The target is a bacterial HicB family antitoxin from a type II toxin-antitoxin system.

Target sequence (residues cited without a prefix): MQNQYTALTKQVDGWWIGWVEEVPGVNCQEKNRTDLLESLKVTLREALAFNKQEAIDAALTGYSEEALVV

Starting antibody Fv (heavy chain H: and light chain L:, each numbered sequentially): VH: QVQLQQSGPGLVKPSQTLSLTCGISGDSVSSFIADWNWLRQSPSRGLEWLGRTYYLFSWRNDYAVSMKSRITINPDTSRNQFSLQLNSVTPEDTAVYYCARSEERSKANPGGGFGVWGRGTLVTVSS VL: QSVLTQPPSASGTPGQRVTISCSGSSSNIGLGSVNWYQQVPGKPPKLLIYYNNKRPSGVSDRFSGSKSGTSASLAISGLQSEDEADYYCEANIRSVTRIVFGGGTKLTVL

Computed backbone of the complex, before any changes:
């Protein structure tokens, strides 16, 4: 899958803070940059999994899943 | 070390706006690692999270879906506090209201808990 | 009605181990993390367990938490009279603003 996401990152007062531009709510803070990027990936996967499950639950039965390439 | 001091009236009439304030000592409302939350508790509805404000590149708010049309939470950096306004209240909004601090600090702890709480303010909505 | 289901009450005698269950769904406990709170009457809740099984500084190691599937459990070992309180579970997914509580369990120490 070719979905790319973009992190905004900033170093402030001994913290690395960041946010995924494309998915509001995916934000993290860590003591170093490597951990921040990993935390953002984990949190992003969580948000995407939740949104997918909520959409499937709302569809109940008789639905189909079709991939879109943008 | 972080402490929260709540203030605001305990009696509000139906259809009016409930307003509460939470003062912060030992931390800053603009802390990069903290979320500033409002919750409430009643016998009929139990514990409910209402919303939060936090600073991440800019001020942000997240509100419970059920409250979204009626709630506003604002930081006040000059007084180091944050507020709750809940519009168009009914007797169903009678509860003990709490402010609380939460944070997430690492990938090992992505789910934060409410680690510091105010003492609570009983708000009664009654004519 | 609470989103997460807890037994309304639990009991034990001093020294026993007691567990309190919390049942939810894939959209809360399943994908999220679980926190636990202790509330003594007249006081605000106190954080006991966060992120499923971690203890804040100052919380006794007699308290432990676990999560499996869409359920979570709080265990209290070496039960003491001061453990008598209400206990609440919370499921939390911050990134999608999903924060839900159980209805609480009143623990009585006999």
């Amino acid at each position: 899958m070719q979905n790319q996401y973009t992190a905004l990152t900033k170093q402030v007062d001994g913290w690395w803070i960041g946010w995924v531009e494309e998915v509001p709510g995916v934000n993290c803070q860590e003591k170093n940059r490597t951990d921040l990027l990993e935390s953002l990936k984990v949190t992003l996967r969580e948000a995407l999994a939740f949104n997918k499950q909520e959409a499937i639950d709302a569809a109940l039965t008789g639905y189909s899943e079709e991939a879109l390439v943008v | 070390q972080v402490q929260l001091q709540q203030s605001g009236p305990g009696l509000v009439k139906p259809s009016q706006t409930l307003s509460l304030t939470c003062g912060i000592s030992g931390d800053s409302v603009s802390s990069f690692i903290a979320d500033w939350n409002w919750l409430r508790q009643s016998p009929s509805r139990g514990l409910e999270w209402l919303g939060r404000t936090y600073y991440l590149f800019s001020w942000r708010n997240d509100y419970a879906v059920s409250m979204k049309s009626r709630i506003t939470i604002n930081p006040d950096t000059s007084r180091n506090q944050f507020s709750l306004q809940l519009n168009s209240v009914t007797p169903e909004d009678t509860a003990v209201y709490y402010c609380a601090r939460s944070e997430e600090r690492s990938k090992a702890n992505p789910g934060g808990g409410f680690g510091v709480w105010g003492r609570g303010t009983l708000v009664t909505v009654s004519s | 009605q609470s989103v997460l289901t807890q037994p309304p009450s639990a009991s034990g005698t001093p020294g026993q181990r007691v567990t309190i269950s919390c049942s939810g769904s894939s959209s809360n406990i399943g994908l999220g993390s679980v926190n636990w709170y202790q509330q003594v009457p007249g006081k605000p809740p106190k954080l006991l367990i966060y992120y499923n099984n971690k203890r804040p500084s100052g919380v006794s190691d007699r308290f432990s938490g676990s999560k499996s599937g869409t359920s979570a459990s709080l265990a209290i070992s070496g039960l003491q009279s001061e453990d008598e309180a209400d206990y609440y579970c919370e499921a939390n997914i911050r990134s999608v603003t999903r924060i839900v509580f159980g209805g609480g369990t009143k623990l009585t120490v006999l």

Every structure and binding effect described here is computed, not measured.

What happens with H:I33V in CDR-H1 and L:S95I in CDR-L3?

Prediction: The pair strongly destabilizes the complex. In the starting design, H:I33 lies against W15 and Q29, while L:S95 touches V26 and hydrogen-bonds to E46. Valine shortens the first side chain and isoleucine removes the hydroxyl from the second. Either could matter, but the variant has no reliable binding pose to inspect.

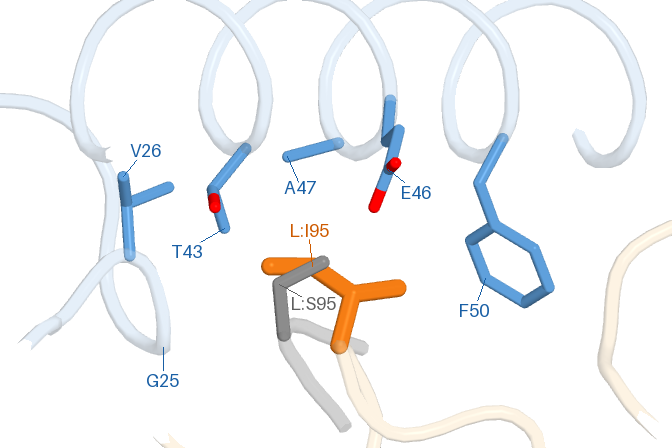
L:S95I near V26, T43 and E46, with the old side chain gray, the new one orange and target residues blue. The close-ups each come from a single predicted structure, whose polar contacts are dashed; the text goes by what most predictions agree on, which may be fewer bonds.

How do L:I93P and L:V96Y, both in CDR-L3, fare?

Prediction: They rank far lower. The original residues share F50 on a target helix, with L:I93 also touching E46 and L:V96 touching A47. No dependable pose emerges, though proline might distort the loop and tyrosine might crowd the helix.

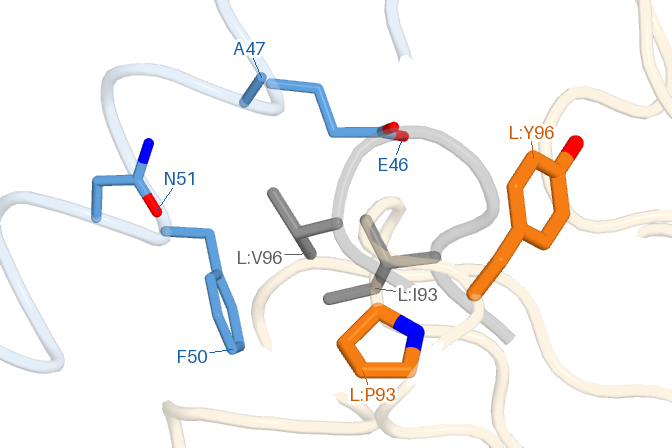
L:V96Y and L:I93P laid onto the earlier design's pose, beside E46, A47 and F50.

What about H:E104L in CDR-H3 together with L:V96P?

Prediction: The calculation disfavors this variant and leaves its placement uncertain. H:E104 bonds to Q29 through the backbone, which leucine could in principle also do. Suspicion therefore leans toward proline, which would constrain the loop where valine meets A47 and F50.

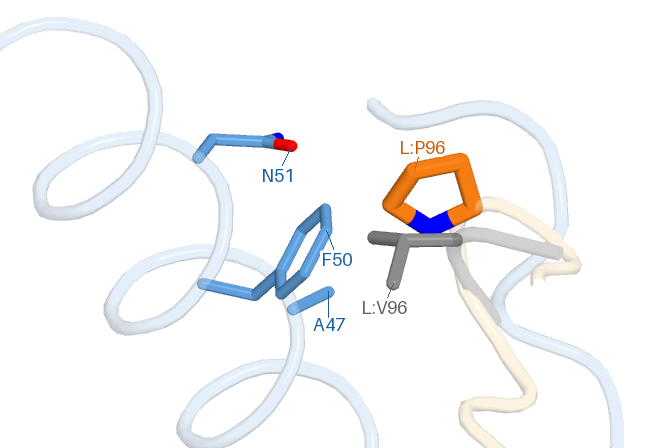
L:V96P beside A47, F50 and N51.

What follows from H:R60H in CDR-H2 and H:S106K in CDR-H3?

Prediction: The variant ranks lower. H:R60 rests on W19, and H:S106 only grazes Q29, E30 and S39. A lysine near E30 might seem attractive, but there is no trustworthy pose to show a salt bridge, and the old contacts do not explain the decline.

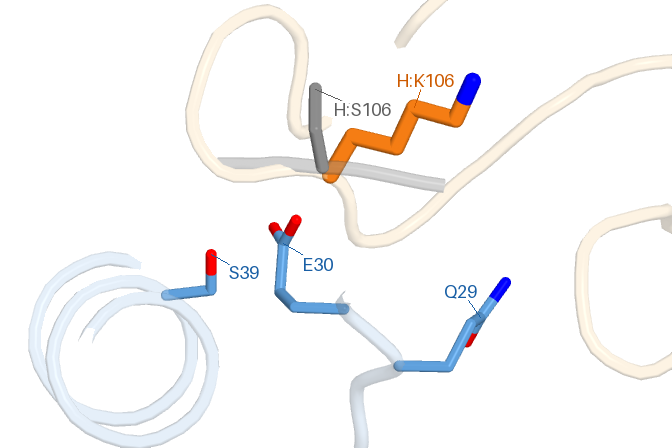
H:S106K near Q29, E30 and S39.

How does the complex respond to H:F32M in CDR-H1, H:S106R, L:S27Q in CDR-L1 and L:S95N?

Prediction: The set is highly damaging. It removes the aromatic ring that covers V12 and I17 and enlarges three serines, including those against F50 and E46. Crowding is plausible, but with the pose unresolved, no single mutation can be blamed.

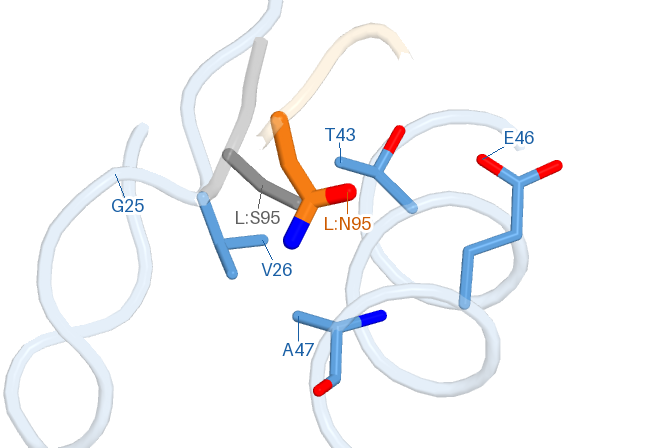
L:S95N near V26, T43 and E46.

What is the effect of H:K107Y in CDR-H3 with L:R98W in CDR-L3?

Prediction: The pair stabilizes the complex, and this variant becomes the working design. Tyrosine gives up the lysine's salt bridge to D35, keeps the backbone hydrogen bond to E30 and settles against S39 and V42. Its neighbors H:S106 and H:A108 gain hydrogen bonds to E30, so a better-seated loop may be the benefit. Tryptophan contacts F50, as arginine did.

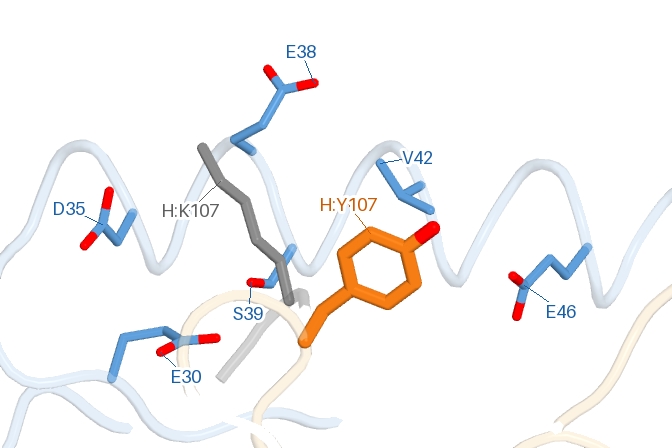
H:K107Y among E30, D35, S39 and V42.

Where do H:I33L and L:S95A leave the working design?

Prediction: The variant falls far below it, with no credible pose. Leucine changes the branching against W15 and Q29, and alanine strips the hydroxyl beside V26. Both mutations are conservative, which suggests that at least one of these sites is sensitive to fine detail.

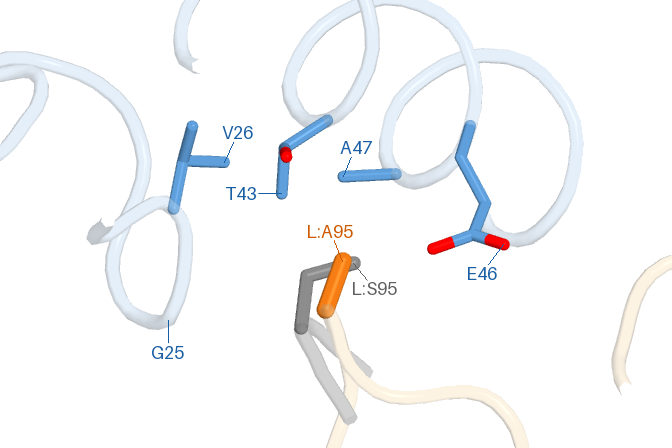
L:S95A near V26, E46 and A47.

What comes of H:A108N in CDR-H3 plus L:I93W?

Prediction: The calculation strongly disfavors them. H:A108 sits against D35 with a backbone bond to E30, and L:I93 rests on F50. Both replacements are larger and may not fit, although the variant's geometry is too uncertain to confirm this.

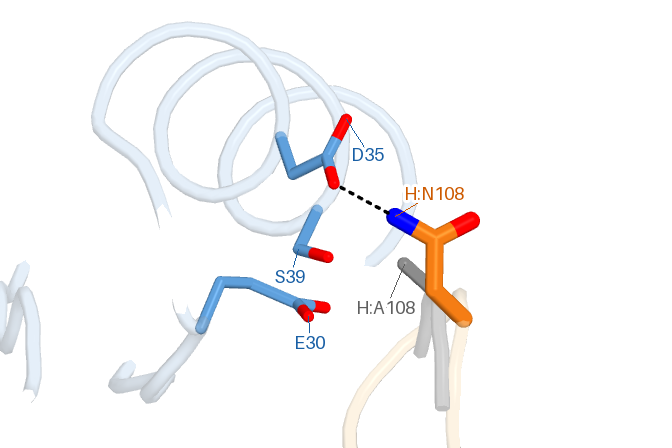
H:A108N near E30, D35 and S39.

How do H:E104M and H:R105K in CDR-H3 fare alongside L:S27L and the reversion L:W98R?

Prediction: The combination is advantageous, and all four mutations enter the working design. H:E104 had no consistent contact left, whereas methionine makes a backbone bond to Q29. H:K105 keeps the arginine's backbone pairing with Q29 and trades contact with C28 for a salt bridge to E46.

On the light chain, L:S27 only brushed F50, but leucine reaches F50, Q53 and E54, plausibly burying more of the helix face. The restored L:R98 stays on F50. The gain belongs to the group as a whole.

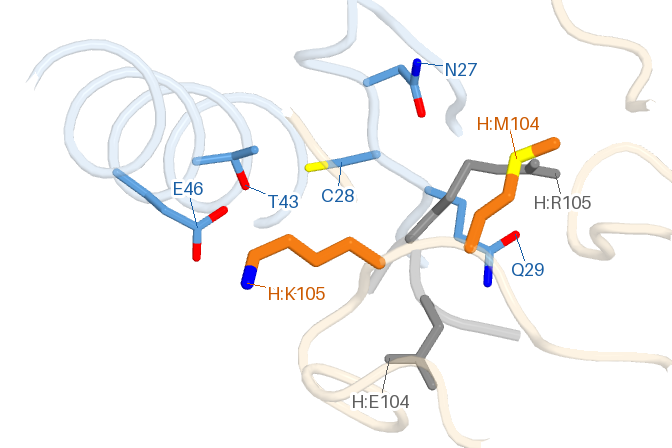
H:R105K and H:E104M near C28, Q29 and E46.

What do H:F32Y, H:L56G in CDR-H2, H:K105V and H:S106D do together?

Prediction: They are tolerated, ranking about level with the working design, which stays unchanged. Tyrosine keeps V12 and I17 but loses W15. Glycine exchanges packing on I17, W19 and N27 for a backbone bond to K10. Valine loses the bonds to Q29 and E46, and aspartate puts a negative charge near E30.

Meanwhile, H:Y54 gains contact with W19 and takes over from L:R94 in hydrogen bonding to N27. Such rearrangements may offset the losses.

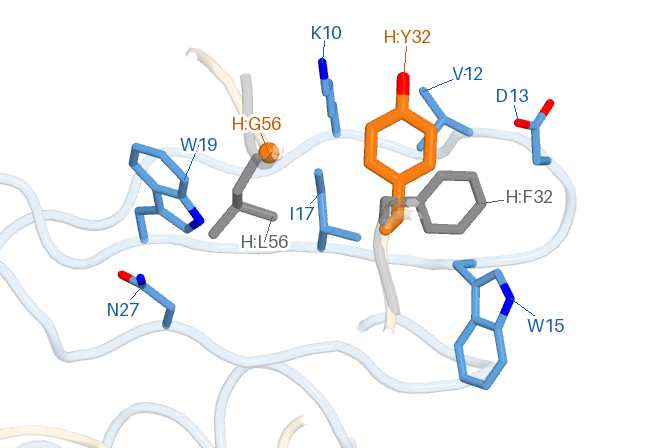
H:F32Y and H:L56G near K10, V12, I17 and W19.

What happens when H:L56T joins L:L27Y, L:I93V and L:R94L?

Prediction: The complex is greatly destabilized, and no clear pose remains. Two mutations alter the side chains around F50. The others affect N27, which H:L56 touches and L:R94 hydrogen-bonds. Disturbing both regions may be too much, but their effects cannot be separated.

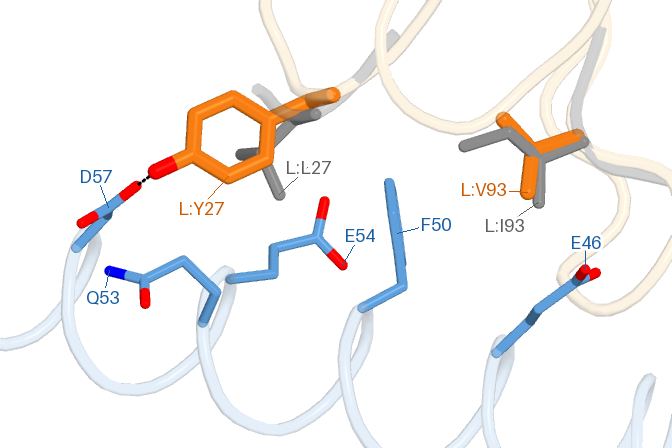
L:L27Y and L:I93V near E46, F50, Q53 and E54.

How does a variant with H:I33F, H:F57L in CDR-H2, H:S106Y and L:S95V rank?

Prediction: It ranks much lower and cannot be placed reliably. H:F57 spans a broad strand surface that includes L8, K10, I17 and W19, which leucine may cover less well. The variant also adds rings at two sites beside Q29 and removes the hydroxyl that bonds to E46, so there are several possible causes.

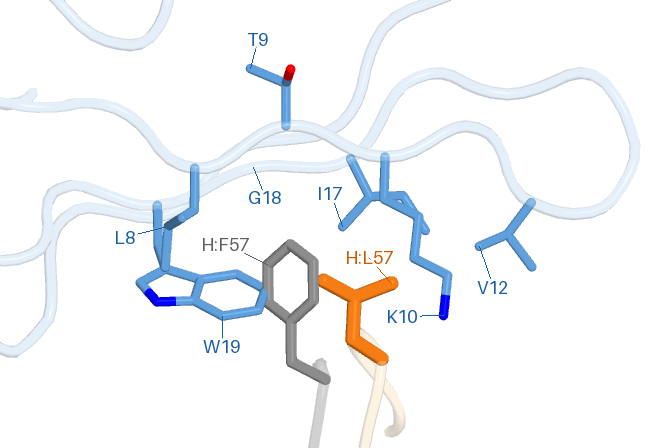
H:F57L over L8, K10, I17 and W19.

What about H:L56I with the reversion H:Y107K?

Prediction: The calculation favors the pair, and both are carried forward. Lysine retains the backbone bond to E30 and restores the salt bridge to D35, a natural match for this acidic patch. Isoleucine keeps N27 but loses I17 and W19. Nearby, H:Y54 gains a hydrogen bond to N27 and H:M104 packs against Q29, while H:K105 loses its bridge to E46. Since the opposite swap at H:107 was also part of an improvement, the preference there may depend on context.

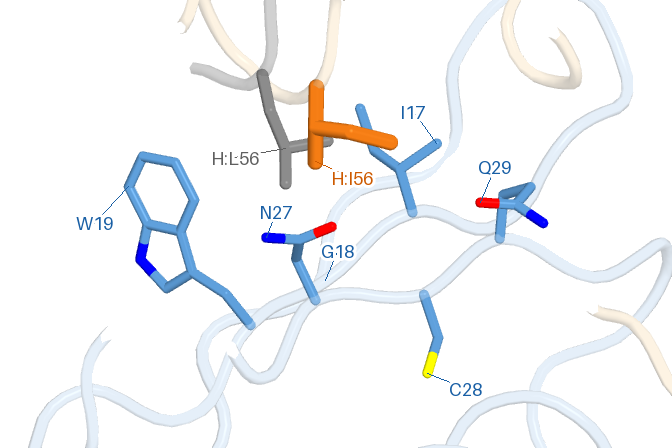
H:L56I near I17, W19 and N27.

What is the result of L:L27M and L:R94L?

Prediction: They are severely damaging. Methionine preserves the contacts with F50, Q53 and E54, but leucine cannot replace the arginine's hydrogen bond to N27 and merely skims G25. That makes L:R94L the likelier cause, although heavy-chain contacts shift too, including the loss of H:F32 on W15 and H:F57 on I17.

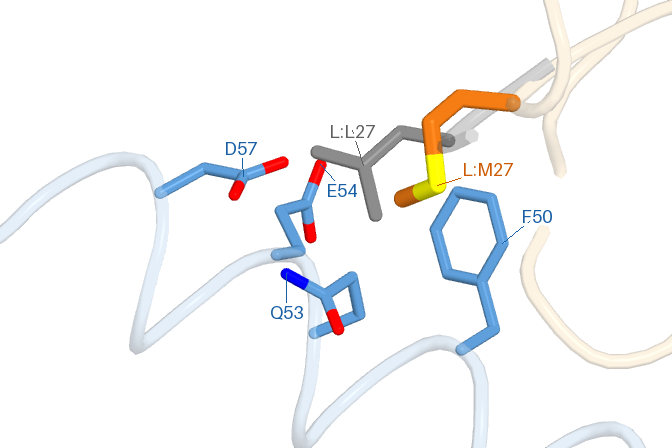
L:L27M beside F50, Q53 and E54.

How do H:Y54R in CDR-H2 and H:S106F affect the complex?

Prediction: They destabilize it substantially. Arginine loses the tyrosine's hydrogen bond and scarcely reaches N27. Phenylalanine adds packing on W15 and Q29 where serine made little contact, and CDR-L3 gains hydrogen bonds involving the backbone. These additions apparently fail to make up for the lost tyrosine bond or the cost of fitting a ring.

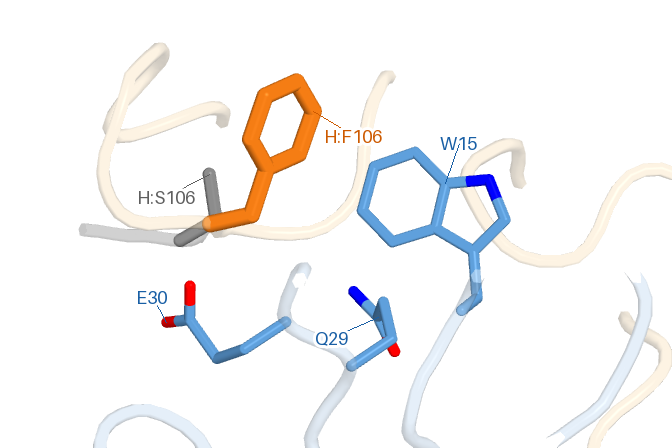
H:S106F near W15, Q29 and E30.

Where does the combination of H:Y54F, H:K107G, L:I93F and L:R98Q land?

Prediction: It ranks far below the working design, without a convincing pose. The mutations remove the hydroxyl that bonds to N27 and the charges that pair with D35 and, in the working design, E54. They also add bulk against F50. The polar losses could well contribute, but none is tested alone.

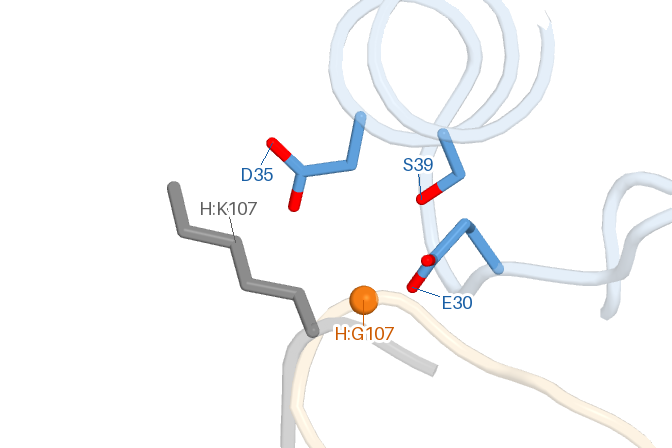
H:K107G near E30, D35 and S39.

What do H:F57M and H:R60L, both in CDR-H2, bring?

Prediction: The pair ranks higher and is kept. Methionine covers L8, K10, I17, G18 and W19, giving up only T9, and leucine replaces arginine against W19. The contacts change too little to explain the gain, though a flexible chain and an uncharged neighbor may suit this largely hydrophobic surface.

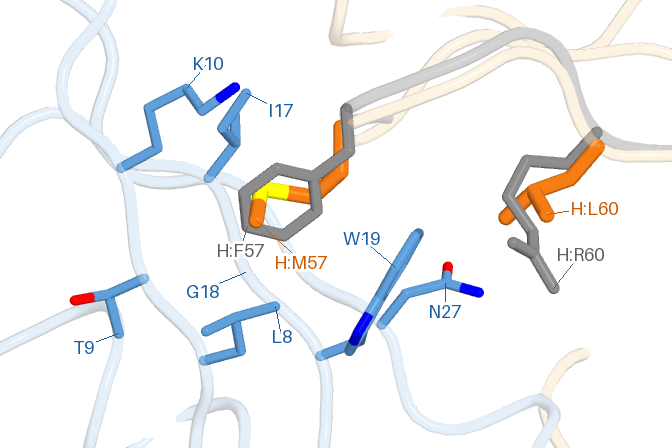
H:F57M and H:R60L near L8, K10, I17 and W19.

This variant is the best overall. It ranks far above the starting design, has a confidently predicted interface, and carries H:L56I, H:F57M, H:R60L, H:E104M, H:R105K and L:S27L.

Final sequence: VH: QVQLQQSGPGLVKPSQTLSLTCGISGDSVSSFIADWNWLRQSPSRGLEWLGRTYYIMSWLNDYAVSMKSRITINPDTSRNQFSLQLNSVTPEDTAVYYCARSEMKSKANPGGGFGVWGRGTLVTVSS VL: QSVLTQPPSASGTPGQRVTISCSGSSLNIGLGSVNWYQQVPGKPPKLLIYYNNKRPSGVSDRFSGSKSGTSASLAISGLQSEDEADYYCEANIRSVTRIVFGGGTKLTVL

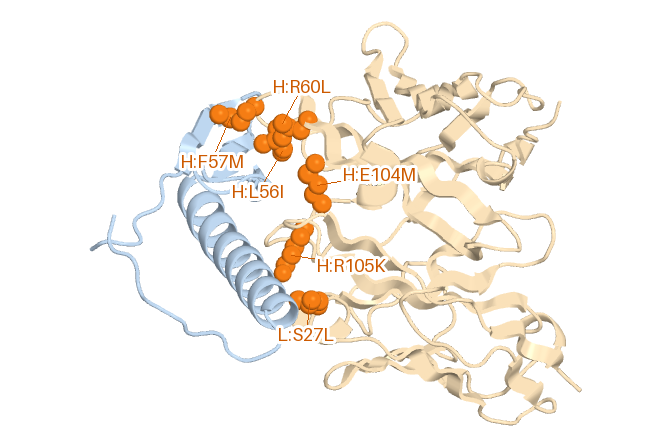
The final complex, with the target pale blue, the binder pale orange and side chains that differ from the start as orange spheres.

For this target, the predictions favor hydrophobic cover on two surfaces. On the strands, H:F32, H:I33, H:M57 and H:L60 cover the patch around V12, W15, I17 and W19. On the helix, the aliphatic L:L27, L:L31, L:I93 and L:V96 surround F50, helped by L:R98.

Polar contacts complete the favored interface. H:Y54 and L:R94 hydrogen-bond to N27, and the small hydroxyl side chain of L:S95 meets E46. CDR-H3 makes backbone bonds to Q29 and E30, with methionine at H:104 packing on Q29 and lysine at H:107 pairing with D35, although tyrosine also serves there.

The calculation argues against bulky residues at H:106, aromatic rings or proline at L:93 and L:96, and replacing H:I33, L:S95 or the hydrogen-bond partners of N27. Because every variant combines mutations, these remain inferred preferences.